A lone phenylalanine, set on a helix amid glycines and arginines, marked the site on the DUF3225 domain-containing protein against which these nanobody variants were ranked. All structures and binding outcomes were predicted from modeled complexes, not measured.

Target sequence: MEEFDRASVEAEIRAEFEAYEAALGANDVERLTGFFWEDPRAARLSPGGGLYGHDQIAGFRKARDVSDIARELSEVRITAFSADFGTATCEYRRLGSGRRGAQSQVWMRRPEGWRIVSAHVSLDA

Starting nanobody, numbered sequentially along the chain, as was the target: QLQLVESGGGLVQAGGSMRLSCAASRNLGNYISGWHRQAPGKQRELVAKILAIITRYADSVKGRFTISRDNTKNTVYLQMNSLKVEDTAVYYCAAIDLDDGDEYWGQGTQVTVSS

Modelled complex:
Amino acid sequence: MEEFDRASVEAEIRAEFEAYEAALGANDVERLTGFFWEDPRAARLSPGGGLYGHDQIAGFRKARDVSDIARELSEVRITAFSADFGTATCEYRRLGSGRRGAQSQVWMRRPEGWRIVSAHVSLDA
Amino acid sequence: QLQLVESGGGLVQAGGSMRLSCAASRNLGNYISGWHRQAPGKQRELVAKILAIITRYADSVKGRFTISRDNTKNTVYLQMNSLKVEDTAVYYCAAIDLDDGDEYWGQGTQVTVSS
């Protein structure tokens, strides 16, 4: 496999992950949607079902009830696997309800920039 | 808990139209909302679902039925046109919380299409 600067790639993905989290806290729908790969193969899964394709993800963001979206993160881990591919994972607690969850995101470097190509978000008791 | 109450069912002649309503006790923005139906002796099946502005339909009703949502009234509608006898069923409103997967169902409303 080609060698790559793991620390540099992880720093890039971490910057994107932090920008995503800031956009989530601000409910910046346009920015949140823009982090996702604009392709029908993109997916965002959750316990209530999956959103398949950029259009479904965008539609959900526009309609989402964000009254309990603010959250505290823990166990944030950024792992690069190549120059163009890595994951961001974390655990979280919603500040309003105290409910806990976990999140994984697959990030890929695309010609247009880093994009989330797959995400899974859980919310538990 | 989210409560769902259907209305609008009844008897209609084939070729006719009918509109079902599902009133929710709170905002449906976090939910995949939809309609399912169960004909006598059959499994319950998805008819239509809506998440924000994205809609999906069962092949058997595509082009004849339209799902819509009015968020200001917390209500989901099913407009049924060109009704056929095979559309006869109990129709159930459902909502699934996208975040935690909890499911909520109405009591059902009977739709009977006579020839």

In the starting model, the binder's CDR3 laid Leu98 against target Gly48, Gly49, Leu51 and Phe60, with backbone hydrogen bonds to target Ser46 and Gly48. Binder Asp99 formed salt bridges with target Arg64 and Arg94. CDR1 reached target Asp65 on a loop, and CDR2 rested on the helix. Each design edited the parent sequence, meaning the best nanobody up to that point.

With Ile96→Ser/Asp97→Tyr/Asp100→Met/Gly101→Val in place, the nanobody was predicted to bind far worse. Binder Ile96 had rested on target Gly48, Asp97 and Gly101 had grazed the same loop, and Asp100 had paired with target Arg99. The design could not be placed reliably, so no single CDR3 edit could be blamed.

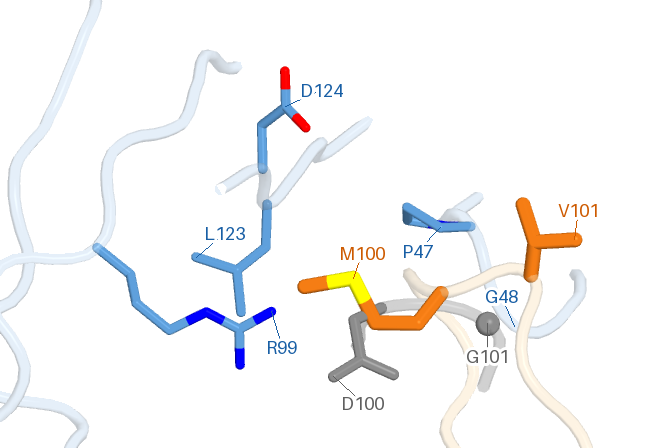
Asp100→Met/Gly101→Val laid onto the parent pose near target Pro47, Gly48 and Arg99, with old side chains gray, new ones orange and target residues blue. Only one of the repeated predictions is pictured each time, with dashes for its possible hydrogen bonds; the text goes by what most predictions agree on, which may be fewer bonds.

Predicted binding, given Leu51→Glu/Ile54→Thr/Asp99→Tyr/Asp100→Ile, dropped steeply. In CDR2, Leu51 and Ile54 had touched target Leu51 and Gln56, while both CDR3 aspartates had paired with target arginines. No dependable pose remained, perhaps because nonpolar contacts became polar just as the arginines lost their partners.

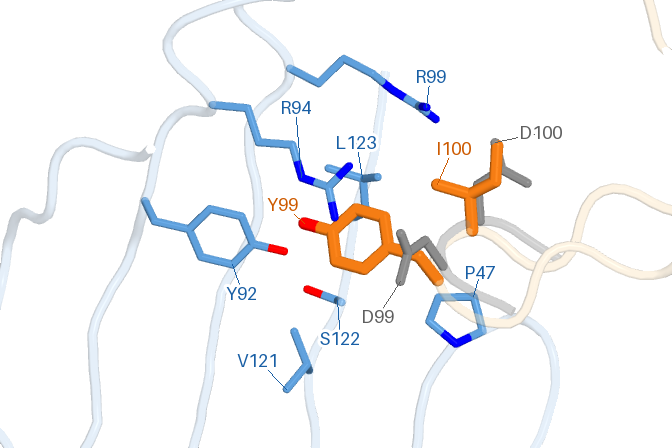
Asp99→Tyr/Asp100→Ile overlaid on the parent pose beside target Arg94, Arg99 and Leu123.

One would have expected the Leu51→Phe/Ile54→Val/Leu98→Val/Gly101→Asn design to bind much more weakly than the parent sequence. Its placement was uncertain. Valine, shorter than leucine, may have failed to reach target Phe60 from binder position 98, though the other edits could also have contributed.

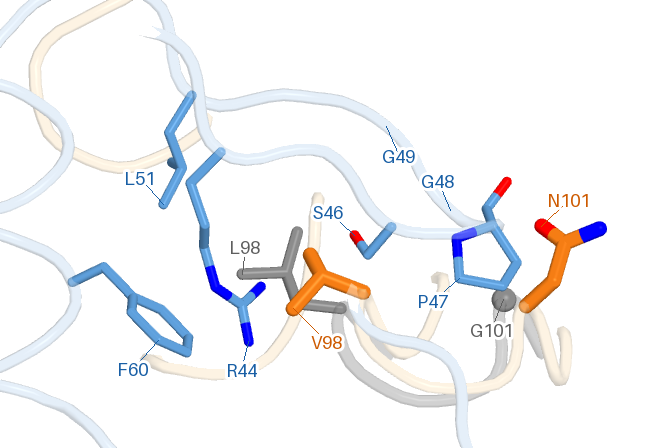
Leu98→Val/Gly101→Asn with target Ser46, Gly48, Leu51 and Phe60.

When Gly29→Gln was modeled, the complex was strongly destabilized. This CDR1 glycine had only brushed target Ala63 and Arg64, and the glutamine design found no convincing pose. Such faint contacts did not explain the loss.

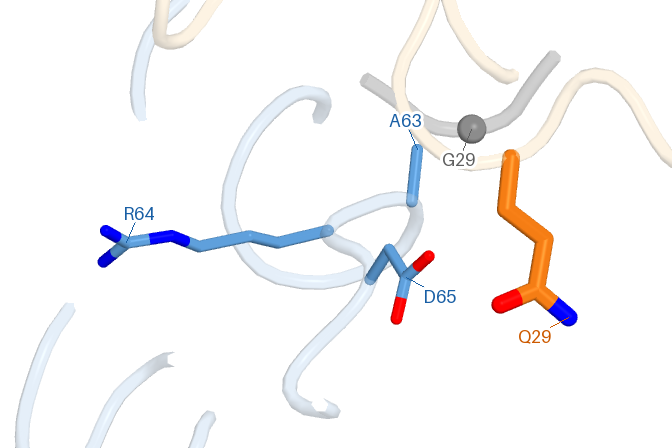
Gly29→Gln beside target Ala63, Arg64 and Asp65.

With Asp99→Met in place, the modeled binder appeared to fall far short of the parent sequence. No trustworthy complex emerged. Uncharged methionine could not replace the salt bridges to target Arg64 and Arg94, suggesting that this basic patch needed a carboxylate.

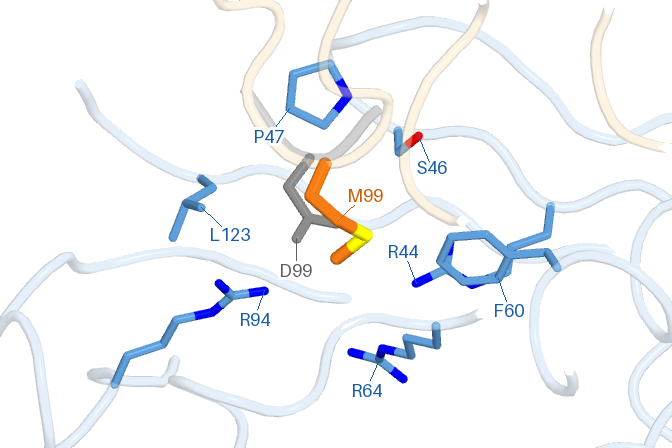
Asp99→Met among target Arg44, Arg64 and Arg94.

Adding Arg56→Gly/Ile96→Leu/Asp97→Lys/Gly101→Arg was expected to make binding much weaker. Binder Arg56 had lacked a steady partner, while the other edited residues had lain by target Gly48. The new pose was unresolved, but positive charges in CDR3 may have been repelled by the target's arginines.

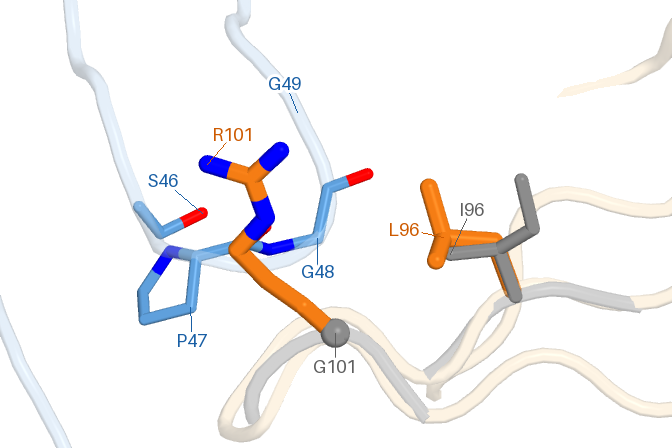
Gly101→Arg/Ile96→Leu superimposed on the parent pose along target Ser46 to Gly49.

Carrying Ala52→Ser/Ile54→Tyr/Asp100→Asn/Gly101→Leu, the nanobody bound far worse in the prediction. Binder Ala52 and Ile54 had met the target helix at Gly59 and Gln56, and the CDR3 pair had faced target Arg99, Pro47 and Gly48. Extra bulk may have crowded either surface, though no reliable structure showed it.

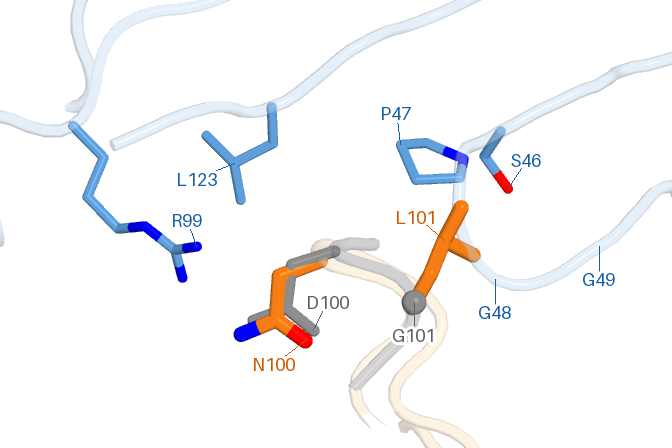
Asp100→Asn/Gly101→Leu laid onto the parent pose near target Pro47, Gly48 and Arg99.

Computed binding, given Ile96→Thr, stayed about level. Threonine lay against target Gly48 as isoleucine had, suggesting that their shared beta-branched shape sufficed despite the added hydroxyl. The edit was not carried forward.

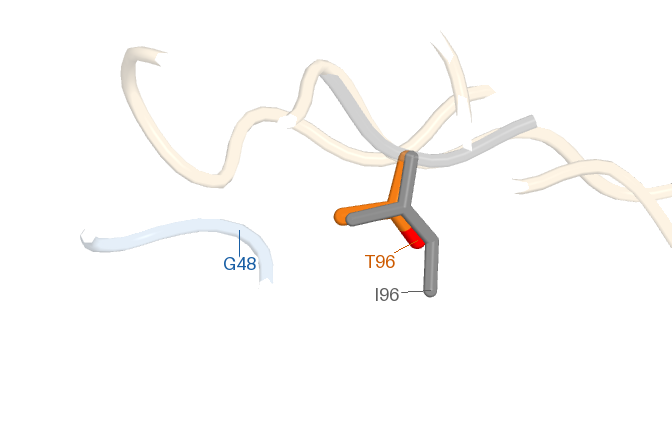
Ile96→Thr next to target Gly48.

The Gly29→Gln/Ile54→Arg/Arg56→Asn/Asp99→Leu design was expected to bind far more weakly than the parent sequence. It altered residues in every CDR and had no settled placement. Leucine removed the charge facing target Arg64 and Arg94, a plausible cause, although Gly29→Gln alone had also been costly in this parent sequence.

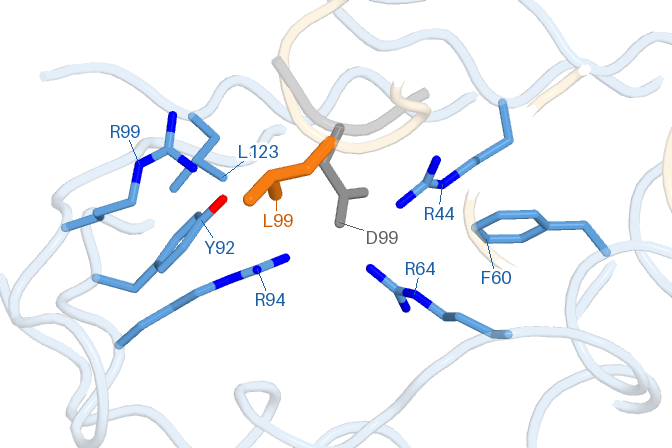
Asp99→Leu overlaid on the parent pose among target Arg44, Arg64 and Arg94.

When Ile96→His was modeled, the complex lost much of its stability. The contact with target Gly48 gave way to an uncertain pose. Since threonine had been tolerated, the broad ring seemed a likelier problem than polarity.

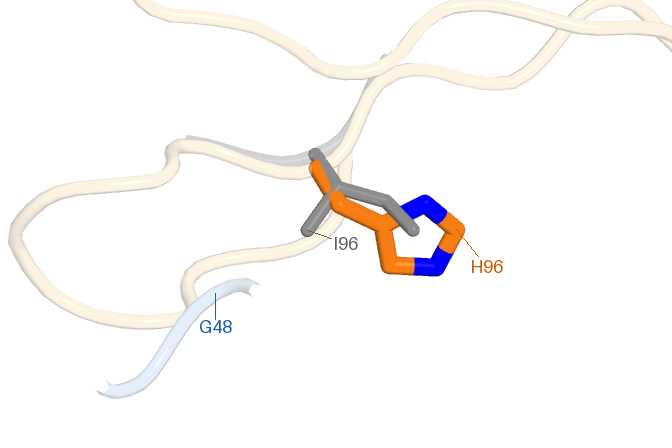
Ile96→His next to target Gly48.

With Asp100→Ser in place, the modeled binder appeared to outbind the parent sequence. Serine gave up the salt bridge to target Arg99 and settled against target Leu123. Binder Asp97 took over that arginine, Asp99 gained a salt bridge to target Arg44, and Asn27 met target Asp65, although Leu98 lost its packing against target Gly48. A small neutral residue may have let the neighboring acids find better partners. The edit was kept.

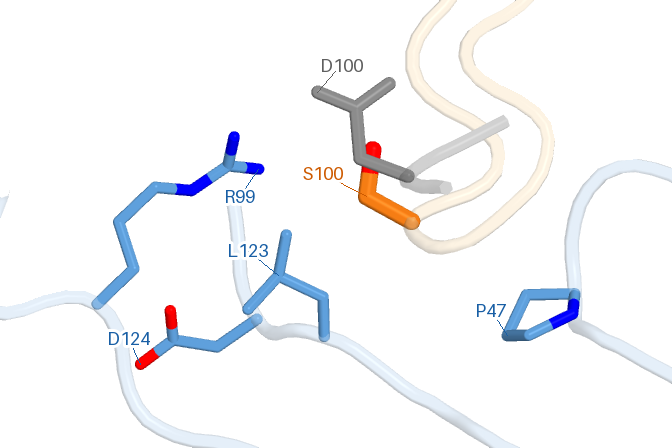
Asp100→Ser with target Pro47, Arg99 and Leu123.

Adding Asp97→Glu was predicted to make binding tighter. Both acids formed a salt bridge with target Arg99, so the contacts alone did not explain the gain. Glutamate's extra methylene may have eased the geometry of that pairing. This edit also joined the parent sequence.

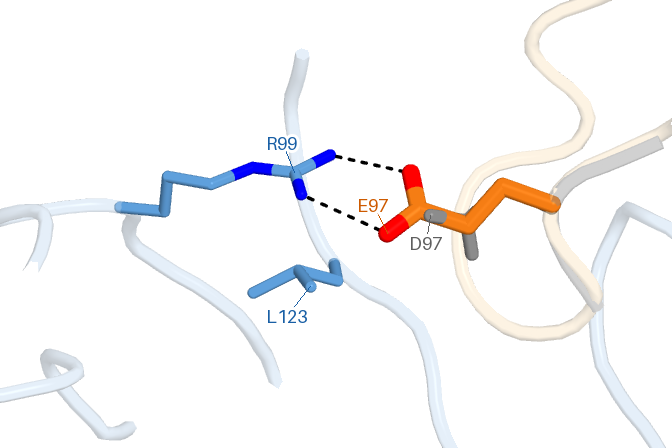
Asp97→Glu beside target Arg99 and Leu123.

With Asn27→Lys, the nanobody was predicted to bind worse. The CDR1 lysine retained asparagine's contact with target Asp65 and also lay against target Arg64. Bringing like charges together in this pose may have outweighed the added contact.

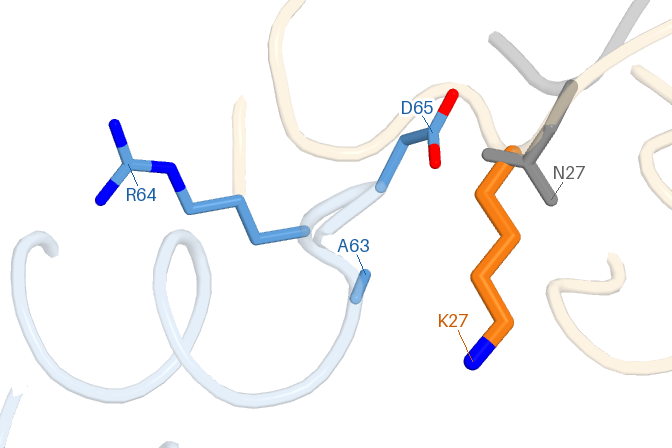
Asn27→Lys near target Ala63, Arg64 and Asp65.

Modeled binding, given Asn27→Arg/Ile32→Leu/Leu98→Thr/Gly101→Asn, fell sharply. Binder Thr98 preserved the backbone hydrogen bonds but lost leucine's packing against target Gly49, Leu51 and Phe60, and binder Glu97 lost its salt bridge. The new Arg27 hydrogen-bonded to the backbone of target Lys62, Asn101 met target Pro47, and position 32 stayed peripheral. These additions apparently could not offset the losses, although no edit was isolated.

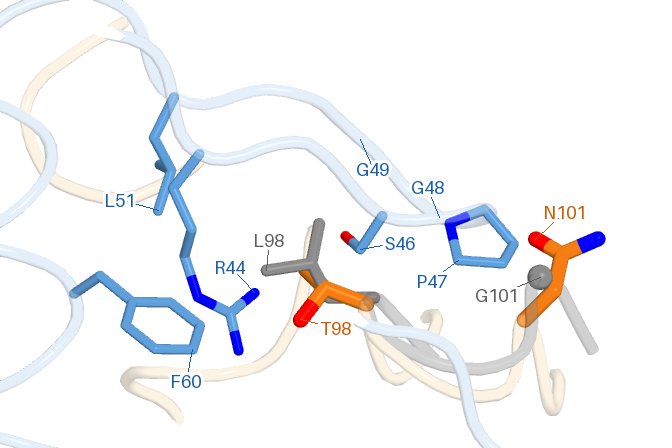
Leu98→Thr/Gly101→Asn with target Pro47, Gly48, Leu51 and Phe60.

One would have expected the Asn30→Asp/Ala52→Pro/Glu97→Arg/Ser100→Asp design to bind much more weakly. Binder position 30 exchanged its hydrogen bond to the backbone of target Asp65 for contact with target Phe60, while Pro52 still met target Gly59. Charge reversal at binder position 97 removed the bridge to target Arg99, which the restored Asp100 only skimmed. Binder Asp99 also lost target Arg64, so a disrupted polar network was a likely cause.

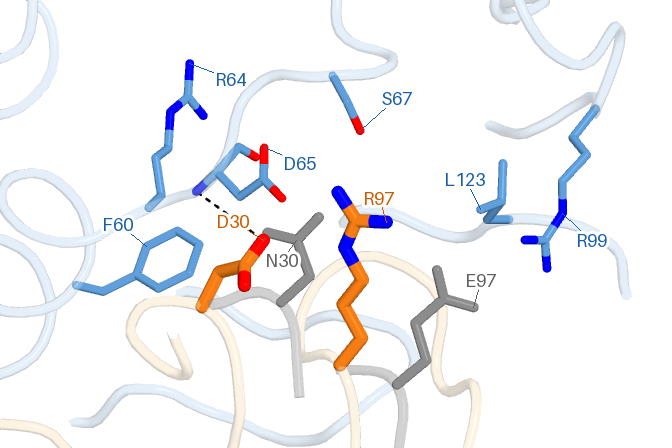
Asn30→Asp/Glu97→Arg among target Phe60, Arg64, Asp65 and Arg99.

When Asn30→Leu was modeled, the complex was greatly destabilized. Leucine lay against target Phe60, Arg64 and Asp65, but lacked the amide that had bonded to the Asp65 backbone. The bridge from binder Asp99 to target Arg64 vanished again, suggesting that asparagine helped hold this target loop in position for CDR3.

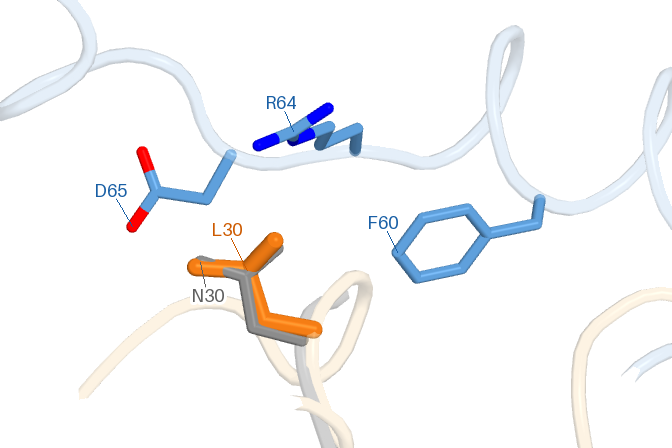
Asn30→Leu beside target Phe60, Arg64 and Asp65.

With Leu98→Phe in place, the modeled binder appeared to underperform the parent sequence. The ring spread across more of the target, including Gly50, and the backbone bond to target Gly48 survived. However, the backbone bond to target Ser46 was lost, and that serine bonded to binder Asp99 instead. The larger side chain may have nudged CDR3 out of its preferred fit.

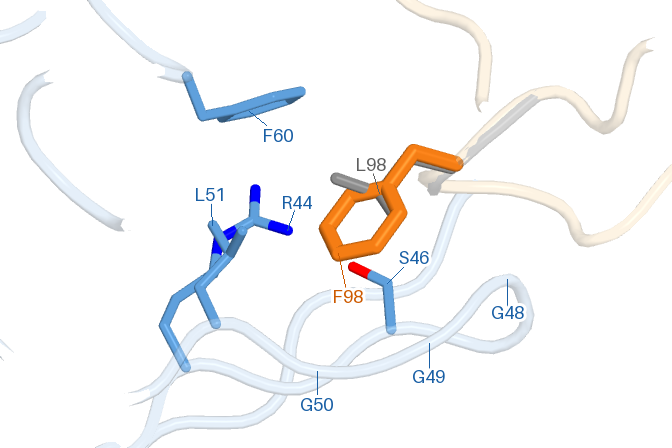
Leu98→Phe with target Ser46, Gly48, Gly50 and Phe60.

Adding Asn27→Lys/Gly29→Gln/Arg56→Glu/Asp102→Gln was expected to tighten binding. Binder Gln29 now rested on target Ala63 and Asp65, Lys27 only grazed that aspartate, and position 56 still had no steady partner. Binder Gln102 surrendered a salt bridge to target Arg99 and loosened from target Ala125. Elsewhere, binder Leu51 shifted from target Leu51 to Phe60, Ile96 regained target Gly48, and Ala52 left target Gly59. Both CDR1 edits had hurt singly in earlier parent sequences, so their effects seemed to depend on context, and no one edit earned the credit. All four were carried forward.

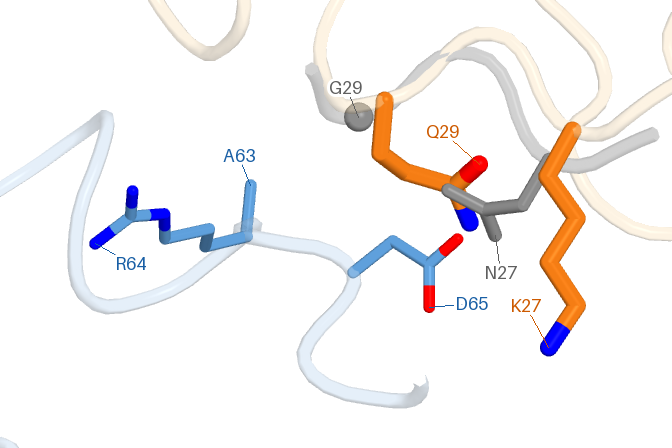
Gly29→Gln/Asn27→Lys along target Ala63, Arg64 and Asp65.

With Asp99→Thr, the nanobody was predicted to bind far worse. Aspartate had bridged target Arg44, Arg64 and Arg94, besides packing against target Leu123 and bonding to it backbone to backbone. The threonine design had no credible pose. Like methionine, this smaller polar residue apparently could not stand in for the charge.

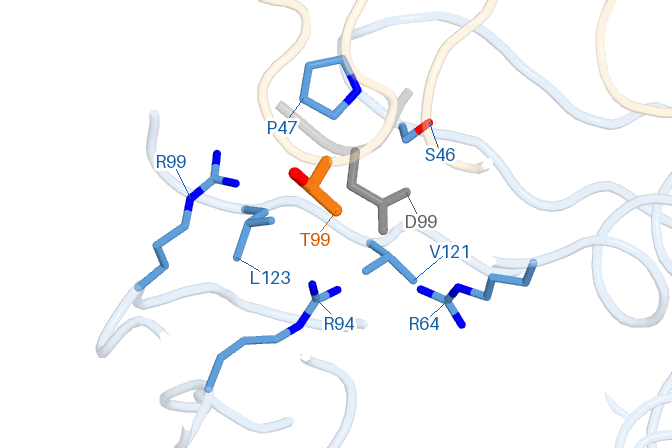
Asp99→Thr superimposed on the parent pose near target Arg64, Arg94 and Leu123.

The best design overall carried Asn27→Lys/Gly29→Gln/Arg56→Glu/Asp97→Glu/Asp100→Ser/Asp102→Gln. It ranked far above the start in predicted binding, and its interface was modeled with confidence.

Final sequence: QLQLVESGGGLVQAGGSMRLSCAASRKLQNYISGWHRQAPGKQRELVAKILAIITEYADSVKGRFTISRDNTKNTVYLQMNSLKVEDTAVYYCAAIELDSGQEYWGQGTQVTVSS

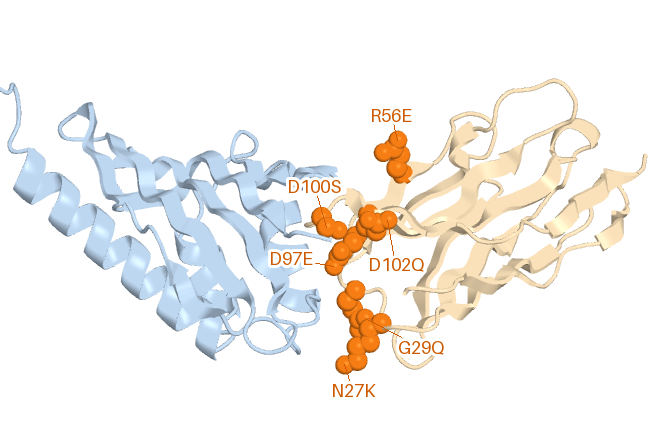
The whole final complex, with the target pale blue, the binder pale orange and side chains differing from the start as orange spheres.

The predictions favored an interface centered on binder positions 97 to 100: glutamate to reach target Arg99, leucine to fit against target Gly49 and Phe60 with its backbone bonds intact, aspartate to engage target Arg44, Arg64 and Arg94, and a small neutral serine beside target Leu123. They also favored the amide of binder Asn30 at the backbone of target Asp65, and a beta-branched residue at binder position 96. Nonpolar Leu51, Ile53 and Ile54 in CDR2 covered the target helix, though none was tested alone, and binder Lys27 and Gln29 were supported only in combination with their accompanying edits. The models disfavored neutral replacements for binder Asp99, leucine at 30, histidine at 96 and phenylalanine at 98, as well as designs whose several edits included shortening Leu98 or adding basic residues to CDR3.